Redesigning a small binder for a Listeria integrase fragment

The target was the N-terminal part of a putative phage-related integrase from Listeria.

Target sequence: MANIVKTETGWKYRVSYKEAGKYKVKSKSGFPTKKQALLAASEMEDKLHRGVDINAGEANFVETFKEWYTTFRKQKKSIENDKHYDYAIKFCEKYFVGLKINDVNRTTYQKAINEFAKTHAKETTRKRHVYVRTRHLIKTN

Its binding site was mostly helical and rich in nonpolar and aromatic side chains, among them F61, F65, W68, V104, Y109 and F116, alongside polar residues such as R73 and H84. The 68-residue binder met this surface mainly with its first two helices.

Starting binder sequence: MSIREQLRSVLRLFKGKGLSRETYLNVAFLIVVVFLVEEAEEDGDLSPEEAEEVAEDTLEIAEEILRE

The two are predicted to dock like this:
Amino acid sequence: MANIVKTETGWKYRVSYKEAGKYKVKSKSGFPTKKQALLAASEMEDKLHRGVDINAGEANFVETFKEWYTTFRKQKKSIENDKHYDYAIKFCEKYFVGLKINDVNRTTYQKAINEFAKTHAKETTRKRHVYVRTRHLIKTN
Amino acid sequence: MSIREQLRSVLRLFKGKGLSRETYLNVAFLIVVVFLVEEAEEDGDLSPEEAEEVAEDTLEIAEEILRE
Repeated sequence: MANIVKTETGWKYRVSYKEAGKYKVKSKSGFPTKKQALLAASEMEDKLHRGVDINAGEANFVETFKEWYTTFRKQKKSIENDKHYDYAIKFCEKYFVGLKINDVNRTTYQKAINEFAKTHAKETTRKRHVYVRTRHLIKTN
Repeated sequence: MSIREQLRSVLRLFKGKGLSRETYLNVAFLIVVVFLVEEAEEDGDLSPEEAEEVAEDTLEIAEEILRE
């Protein structure tokens, strides 16, 4: 059962669950109404009942991307190609430090393309911004 | 490893993180930016056609994975 409490910022839920043999608590606050907090808690309880990994979105974006590189790509590329990839990783570390996967949104994307533009030619910037913006709007529609 | 194979493997890894459809597609767009950074460092400049291909392939593969 979810625990719903009133806070200074609105309403909060706490849901207890077991992961890898350890008891843990997932909480979220800032709901404008008690009903909204209750609905969110019920959705979280459903995910836990189905065994959905509720912490996947809390993972760090940069660390997850590096995991992919180490696991799937690094062993299949030359040392020269690794230098270029190291630059891409450093770009991610500079601009996306602390970014959780679940926090990625349209503003995150917009900021990323803008930072890319600062490091590359204006012509490249205009073309990529227009194309990716159009595709993003279509897909998020 | 081709860029499509790389995109498929990275998009599958992120798909396994249990994200909502909206968040997953936003992550796919962020991955496009990271790959464009790498290609720009490798070649110095990308043609508009190359950038469009990366973005199109990424979205196509992301949609295929969501259907699985």

Every structure and every effect on binding described here came from computation, not from experiment. Each variant was made from, and compared with, the best design up to that point, called the working design. All changes were in the binder, and the residues named as contact partners belong to the target.

1. F35H changed a phenylalanine in helix 2 that lay against target F65 and W68. The binder with F35H was predicted to fall far short of the working design. No reliable bound structure emerged, but histidine, being smaller and more polar, probably suited this aromatic patch poorly.

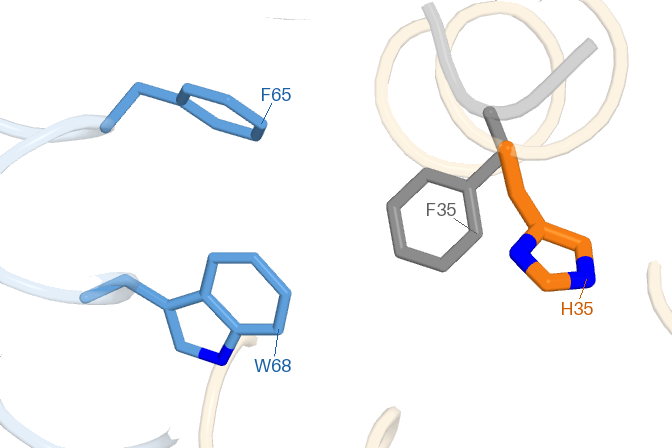
F35H, with the old side chain in gray, the new one in orange, and target F65 and W68 in blue. Here and below, any dashes link polar atoms that lie close in one sampled model; some don't hold up in repeat predictions, and the text doesn't count them.

2. Q6E+N26L+A40S altered Q6 in helix 1, which touched target W68 and hydrogen-bonded to R73. In helix 2, N26 had met target V104 and N105, and A40 had met F116 and H120. Carrying these changes, the binder badly underperformed the working design in predicted binding. Its placement was too uncertain to trace the loss to any one change.

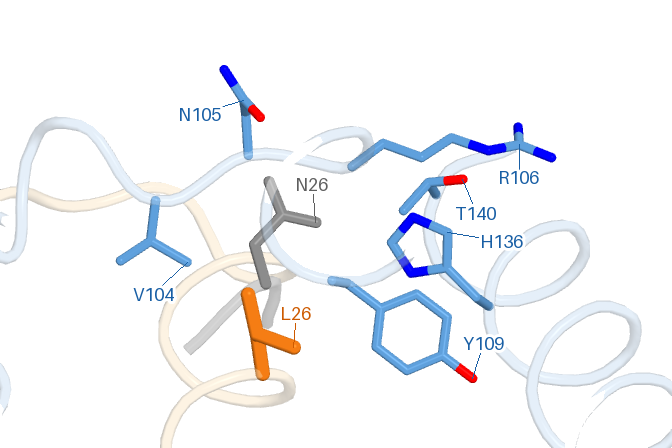
N26L laid onto the earlier design's pose, near target V104, N105 and R106.

3. N26D+E42R+L46Y changed N26, beside target V104 and N105, E42 in helix 2, beside target H84, and loop residue L46, which had no stable partner. Per the model, binding moved neither up nor down, and the working design stayed. D26 and R42 kept those contacts, though R42 brought its positive charge near target R73, and Y46 grazed H120 and K127. Small effects may have cancelled.

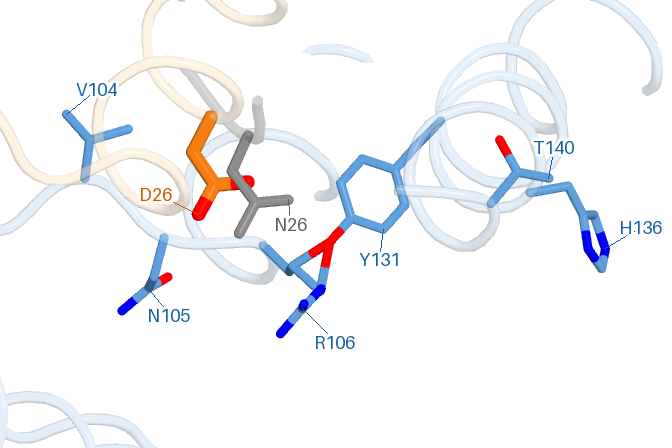
N26D near target V104, N105 and R106.

4. L30V+F35I+V37D altered the nonpolar face of helix 2. L30 had touched target F61, F96 and V104; F35 had touched F65 and W68; and V37 had touched Y87, A88, F91 and F116. Predicted affinity fell sharply, and no dependable complex was obtained. Burying a charged aspartate or losing the ring at position 35 could each have been costly.

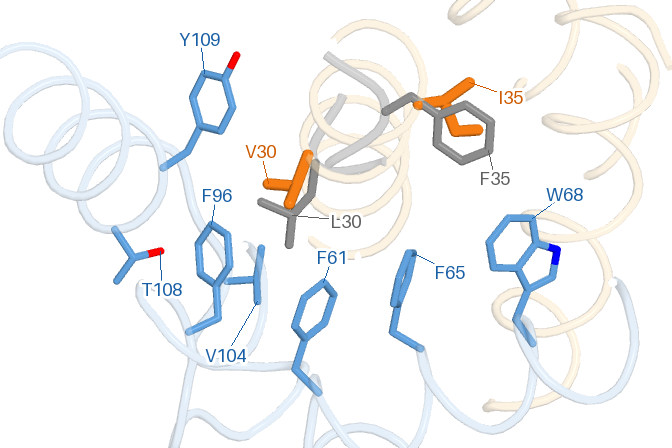
L30V+F35I among target F61, F65, W68, F96 and V104.

5. S9D+L36F+L59S changed a residue in each helix. S9 had hydrogen-bonded to target W68 and touched F72, L36 had rested on F116, and L59 had no lasting partner. In the model, this variant seemed to bind less strongly than the working design. Its position on the target was uncertain, leaving the cause unexplained.

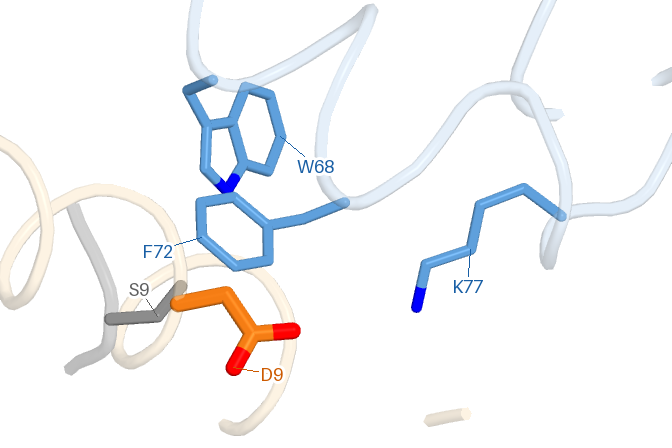
S9D near target W68, F72 and K77.

6. V10I+L13V+E52D changed two helix 1 residues, V10 against target F65 and W68 and L13 against T64 and W68, plus the unengaged E52 in helix 3. Against the target, it was predicted to perform on par with the working design, and was not kept. I10 held the same partners, V13 traded target T64 for F72, and D52 hydrogen-bonded to H129. These conservative changes apparently preserved enough of the packing.

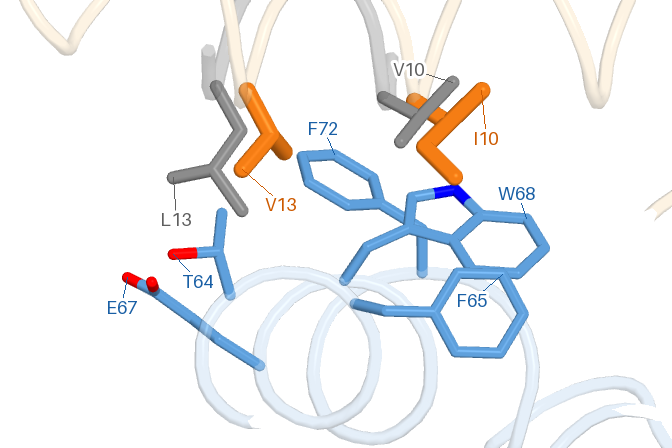
V10I+L13V beside target T64, F65, W68 and F72.

7. F29Y+V32S+E41Q lay along helix 2. F29 had touched target Y109 and R135, V32 had no regular partner, and E41 had hydrogen-bonded to Y87. The binder with these changes was predicted to outbind the working design, and replaced it. Y29 lay against target R106 and Y109, and S32 brushed Y109. Q41 hydrogen-bonded to the backbone of target H84 and, through its own backbone, to Y87 and H120. Those bonds may have helped, though no change was tested alone.

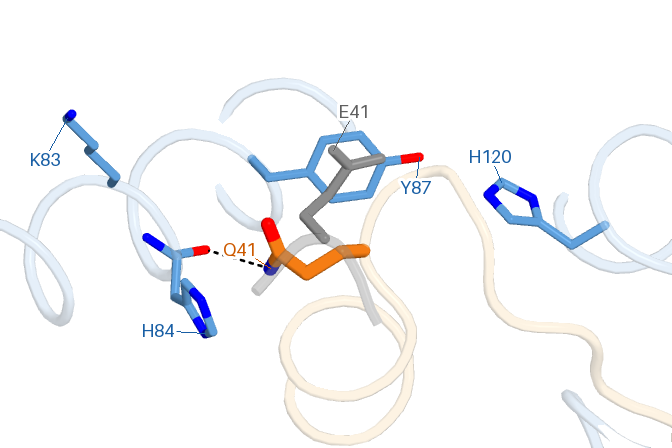
E41Q among target K83, H84, Y87 and H120.

8. Y29M+L30Y+A40M also altered helix 2, where Y29 met target R106 and Y109, L30 sat among F61, F96, V104 and T108, and A40 faced F116. This binder trailed the working design widely in computed binding. M29 lost target R106, M40 left F116 for V130, and Y30 added hydrogen bonds to T108 and Y109. Despite the new bonds, extra bulk at positions 30 and 40 may have spoiled the fit.

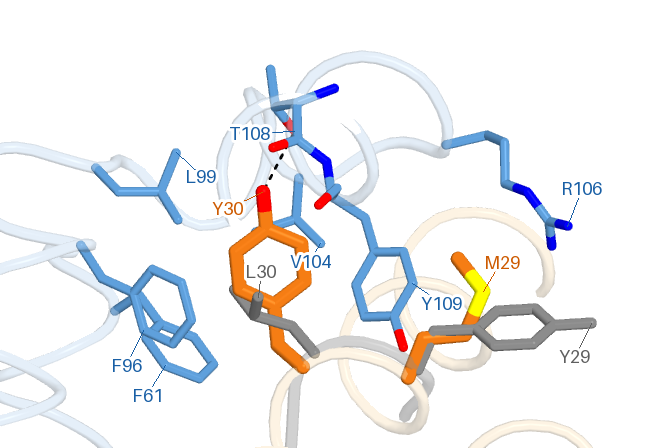
Y29M+L30Y among target F61, F96, R106, T108 and Y109.

9. N26T replaced the helix 2 asparagine beside target V104 and N105. Per the model, binding moved downward. T26 kept both partners, but the binder shifted, parting its T23 from target I101 and its Y29 from target R106. Threonine branches close to the backbone and perhaps fitted less well than asparagine or the similarly shaped aspartate of variant 3.

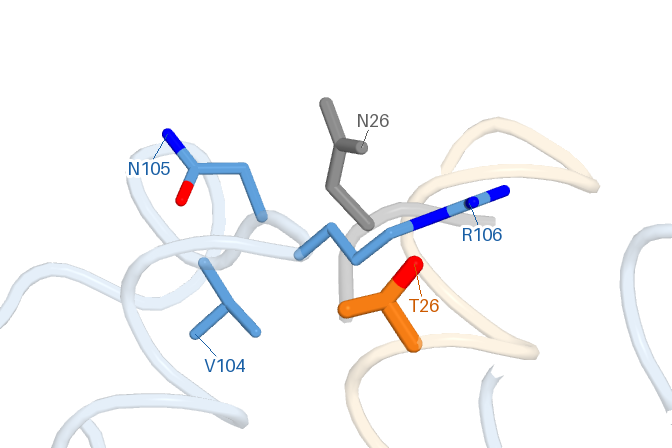
N26T beside target V104, N105 and R106.

10. F14H+F35Y+E42D changed F14 in helix 1, which touched target F61, T64 and I101, along with F35, against F65 and W68, and E42, then against Y87. Predicted affinity was far down, with no trustworthy bound arrangement. Making both rings more polar plausibly hurt the nonpolar packing, echoing F35H, but the separate effects were unknown.

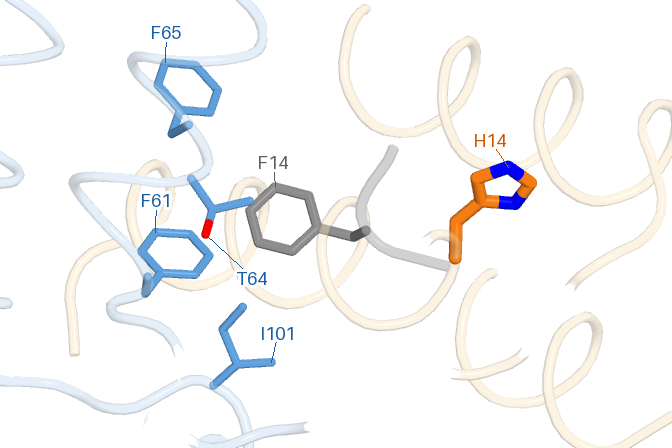
F14H laid onto the earlier design's pose, near target F61, T64, F65 and I101.

11. L30N replaced the helix 2 leucine nestled among target F61, F96, V104 and T108. The modelled variant seemed to bind about as strongly as the working design, which was retained. N30 touched target F96 and Y109 and hydrogen-bonded to T108 and the backbones of N105 and Y109. These bonds probably made up for lost nonpolar contact, since burying a polar group costs less when it finds partners.

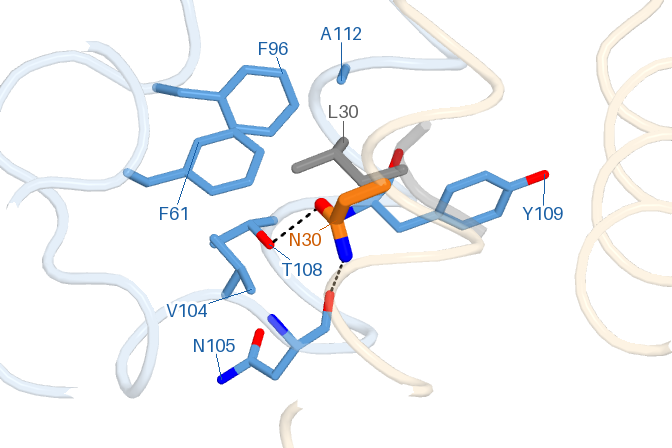
N30 from the L30N change, among target F96, N105, T108 and Y109.

12. L13F changed the helix 1 leucine that then touched target E67 and W68. This variant performed better than the working design in the predictions and was carried forward. F13 kept both partners and also reached target T64 and F72. The broad, flat ring likely covered this partly aromatic surface more fully than leucine had.

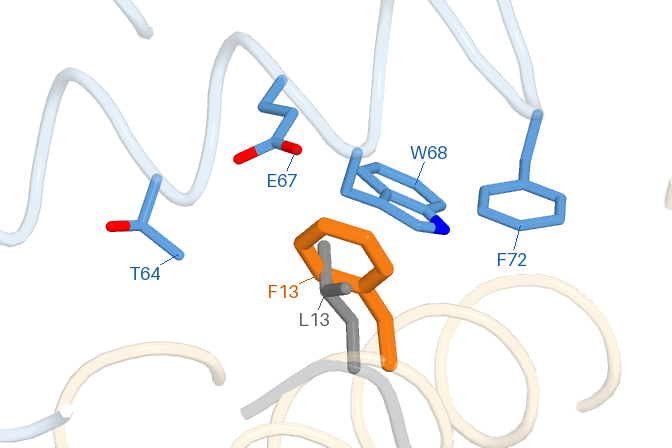
L13F beside target T64, E67, W68 and F72.

13. V10M replaced the helix 1 valine resting on target F65 and W68. The binder with V10M was expected to underperform the working design. M10 kept those partners, but binder F14 and F35 lost target F65, and binder I31 lost target F61. The longer chain may have crowded its neighbors, whereas the more compact isoleucine had been tolerated in variant 6.

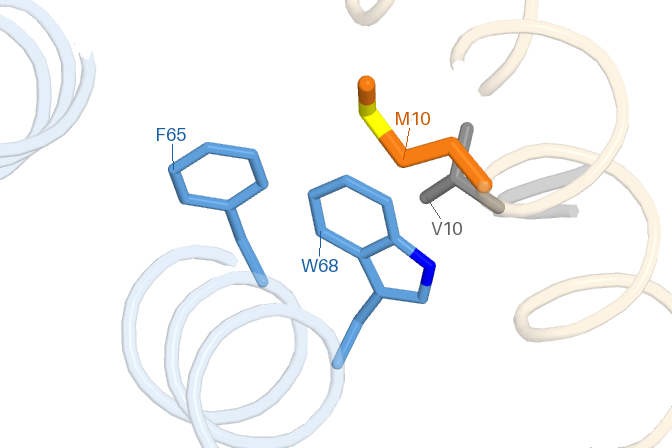
V10M beside target F65 and W68.

14. K17L+E38I+S47Y changed K17 in helix 1 and E38 in helix 2, which formed salt bridges with target E67 and R73 respectively, and the unengaged loop residue S47. E38 also touched target H84, Y85 and A88. This binder outperformed the working design in predicted binding and took its place. Both salt bridges were gone, I38 kept the other contacts, and L17 and Y47 only skimmed the target. The binder shifted, and its F35 reached target Y85. Nonpolar packing around position 38 may have outweighed the lost charge pairs, but the credit could not be assigned.

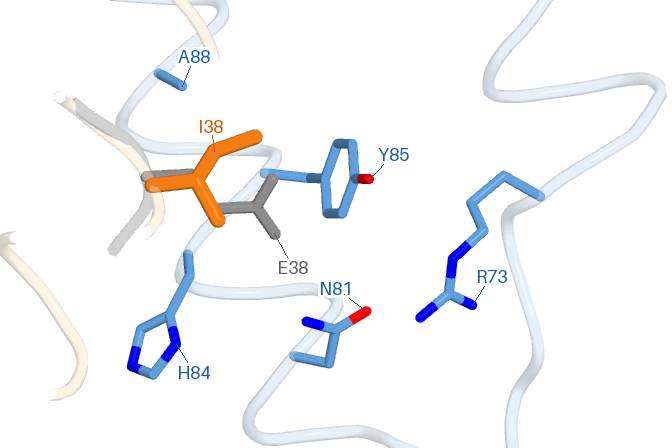
E38I among target R73, H84, Y85 and A88.

15. V37P replaced the helix 2 valine surrounded by target Y87, A88, F91 and F116. Per the model, binding declined. P37 lost target A88 and F91, the binder moved, and its A40 and Q41 lost their packing against F116 and Y87 respectively. Proline cannot donate a backbone hydrogen bond and probably distorted the helix.

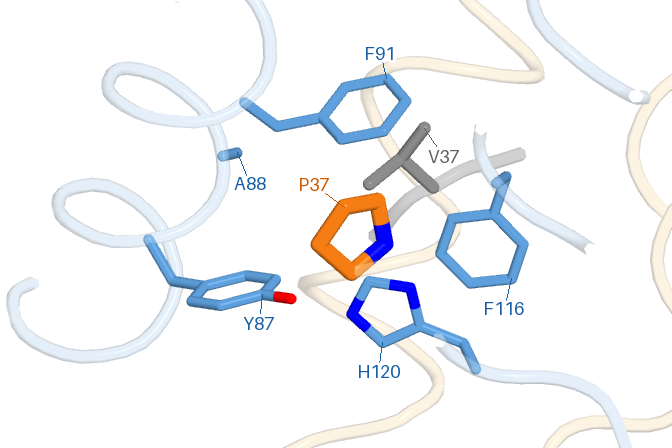
V37P among target Y87, A88, F91 and F116.

16. Q6M+F35K+I38T changed Q6, hydrogen-bonded to target R73 and Y85; F35, against F65 and Y85; and I38, against H84, Y85 and A88. Computed affinity dropped steeply. M6 lay on target W68 and Y85, K35 found no stable partner, and T38 kept only H84. Losing F35 was again a likely cause, though the other lost contacts could have contributed.

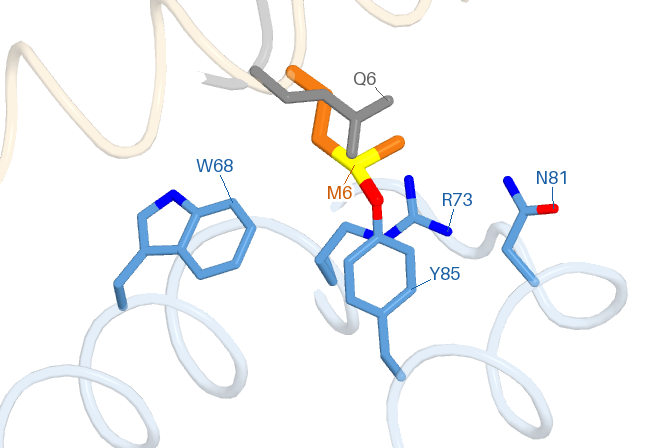
Q6M near target W68, R73 and Y85.

17. L36N changed the helix 2 leucine lying on target F116. This variant seemed, in the model, to bind more weakly than the working design. N36 only grazed target F116 and T134, and new contacts elsewhere, including a salt bridge from binder E39 to target R133, did not compensate. Unlike N30, this asparagine gained no hydrogen bonds to the target, which may explain the difference.

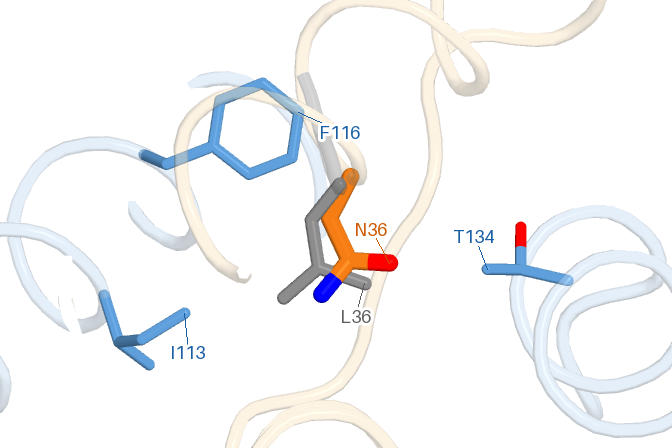
L36N near target I113, F116 and T134.

18. F13R+G18D+Y47S replaced F13, which spanned target T64, E67, W68 and F72, and two loop residues. G18 had shared a backbone hydrogen bond with target D53, and Y47 had brushed T124. The variant was predicted to perform worse than the working design. R13 formed a salt bridge with target E67 but lost T64 and F72, D18 lost the backbone bond, and S47 had no steady partner. The charge pair apparently could not repay these combined losses.

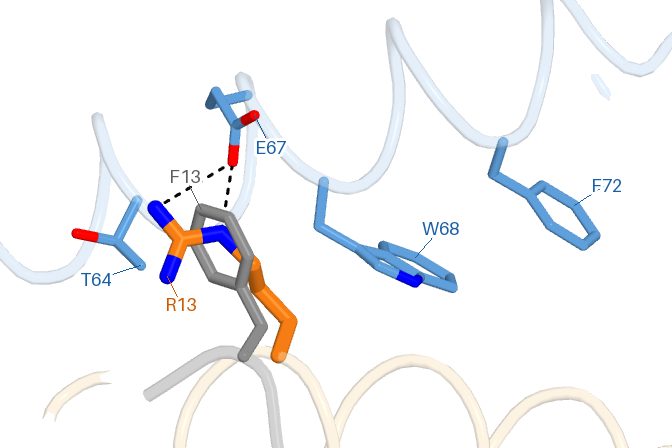
F13R beside target T64, E67, W68 and F72.

19. S9Q+L17M+S32Y changed S9, hydrogen-bonded to target W68; L17, lightly touching D53, A56, T64 and I101; and S32, just reaching Y109. The binder with these changes was predicted to underperform the working design. M17 settled against target A56, T64 and I101, but Y32 made no lasting contact, Q9 touched W68 without the hydrogen bond, and binder Q6 lost its bond to R73. The missing bonds may have outweighed the added packing.

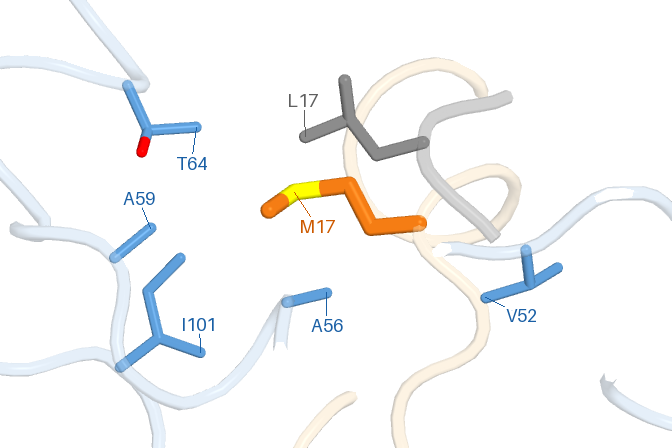
L17M near target A56, T64 and I101.

The best design overall was variant 14, which carried L13F+K17L+F29Y+V32S+E38I+E41Q+S47Y and was predicted to bind far better than the starting binder.

Final binder sequence: MSIREQLRSVLRFFKGLGLSRETYLNVAYLISVVFLVIEAQEDGDLYPEEAEEVAEDTLEIAEEILRE

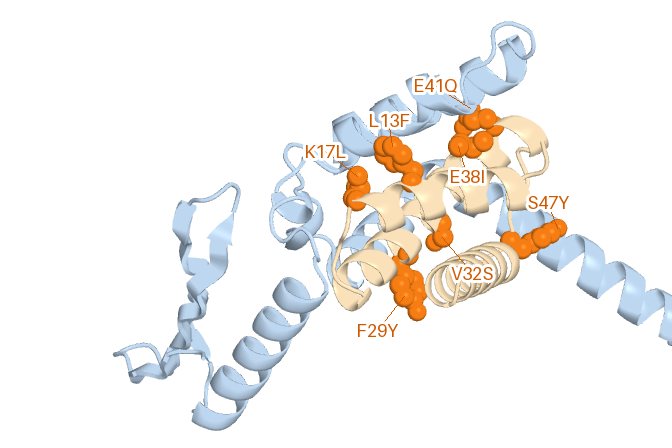
The final complex, with the target in pale blue, the binder in pale orange, and side chains that differ from the start as orange spheres.

Overall, the predictions favored a well-fitted, largely nonpolar face across two helices. On helix 1, that meant a compact side chain at position 10 and phenylalanines at 13 and 14, covering target F61, F65, W68 and F72. Only F13 was a gain isolated to one change. On helix 2, they favored phenylalanine at 35, leucine at 36 against target F116, and valine at 37 against target Y87, A88 and F91. Every variant that replaced F35 fared far worse in the model.

Polar side chains fitted where they had partners: Q6 with target R73 and Y85, S9 with W68, and N26 with the V104 backbone. Position 30 accepted either leucine or a hydrogen-bonded asparagine. Binder Y29, I38 and Q41 sat in the favored interface, although each arrived with other changes. The predictions argued against charges within the nonpolar face, proline at 37, methionine at 10 and threonine at 26, and against giving up good packing to gain a salt bridge.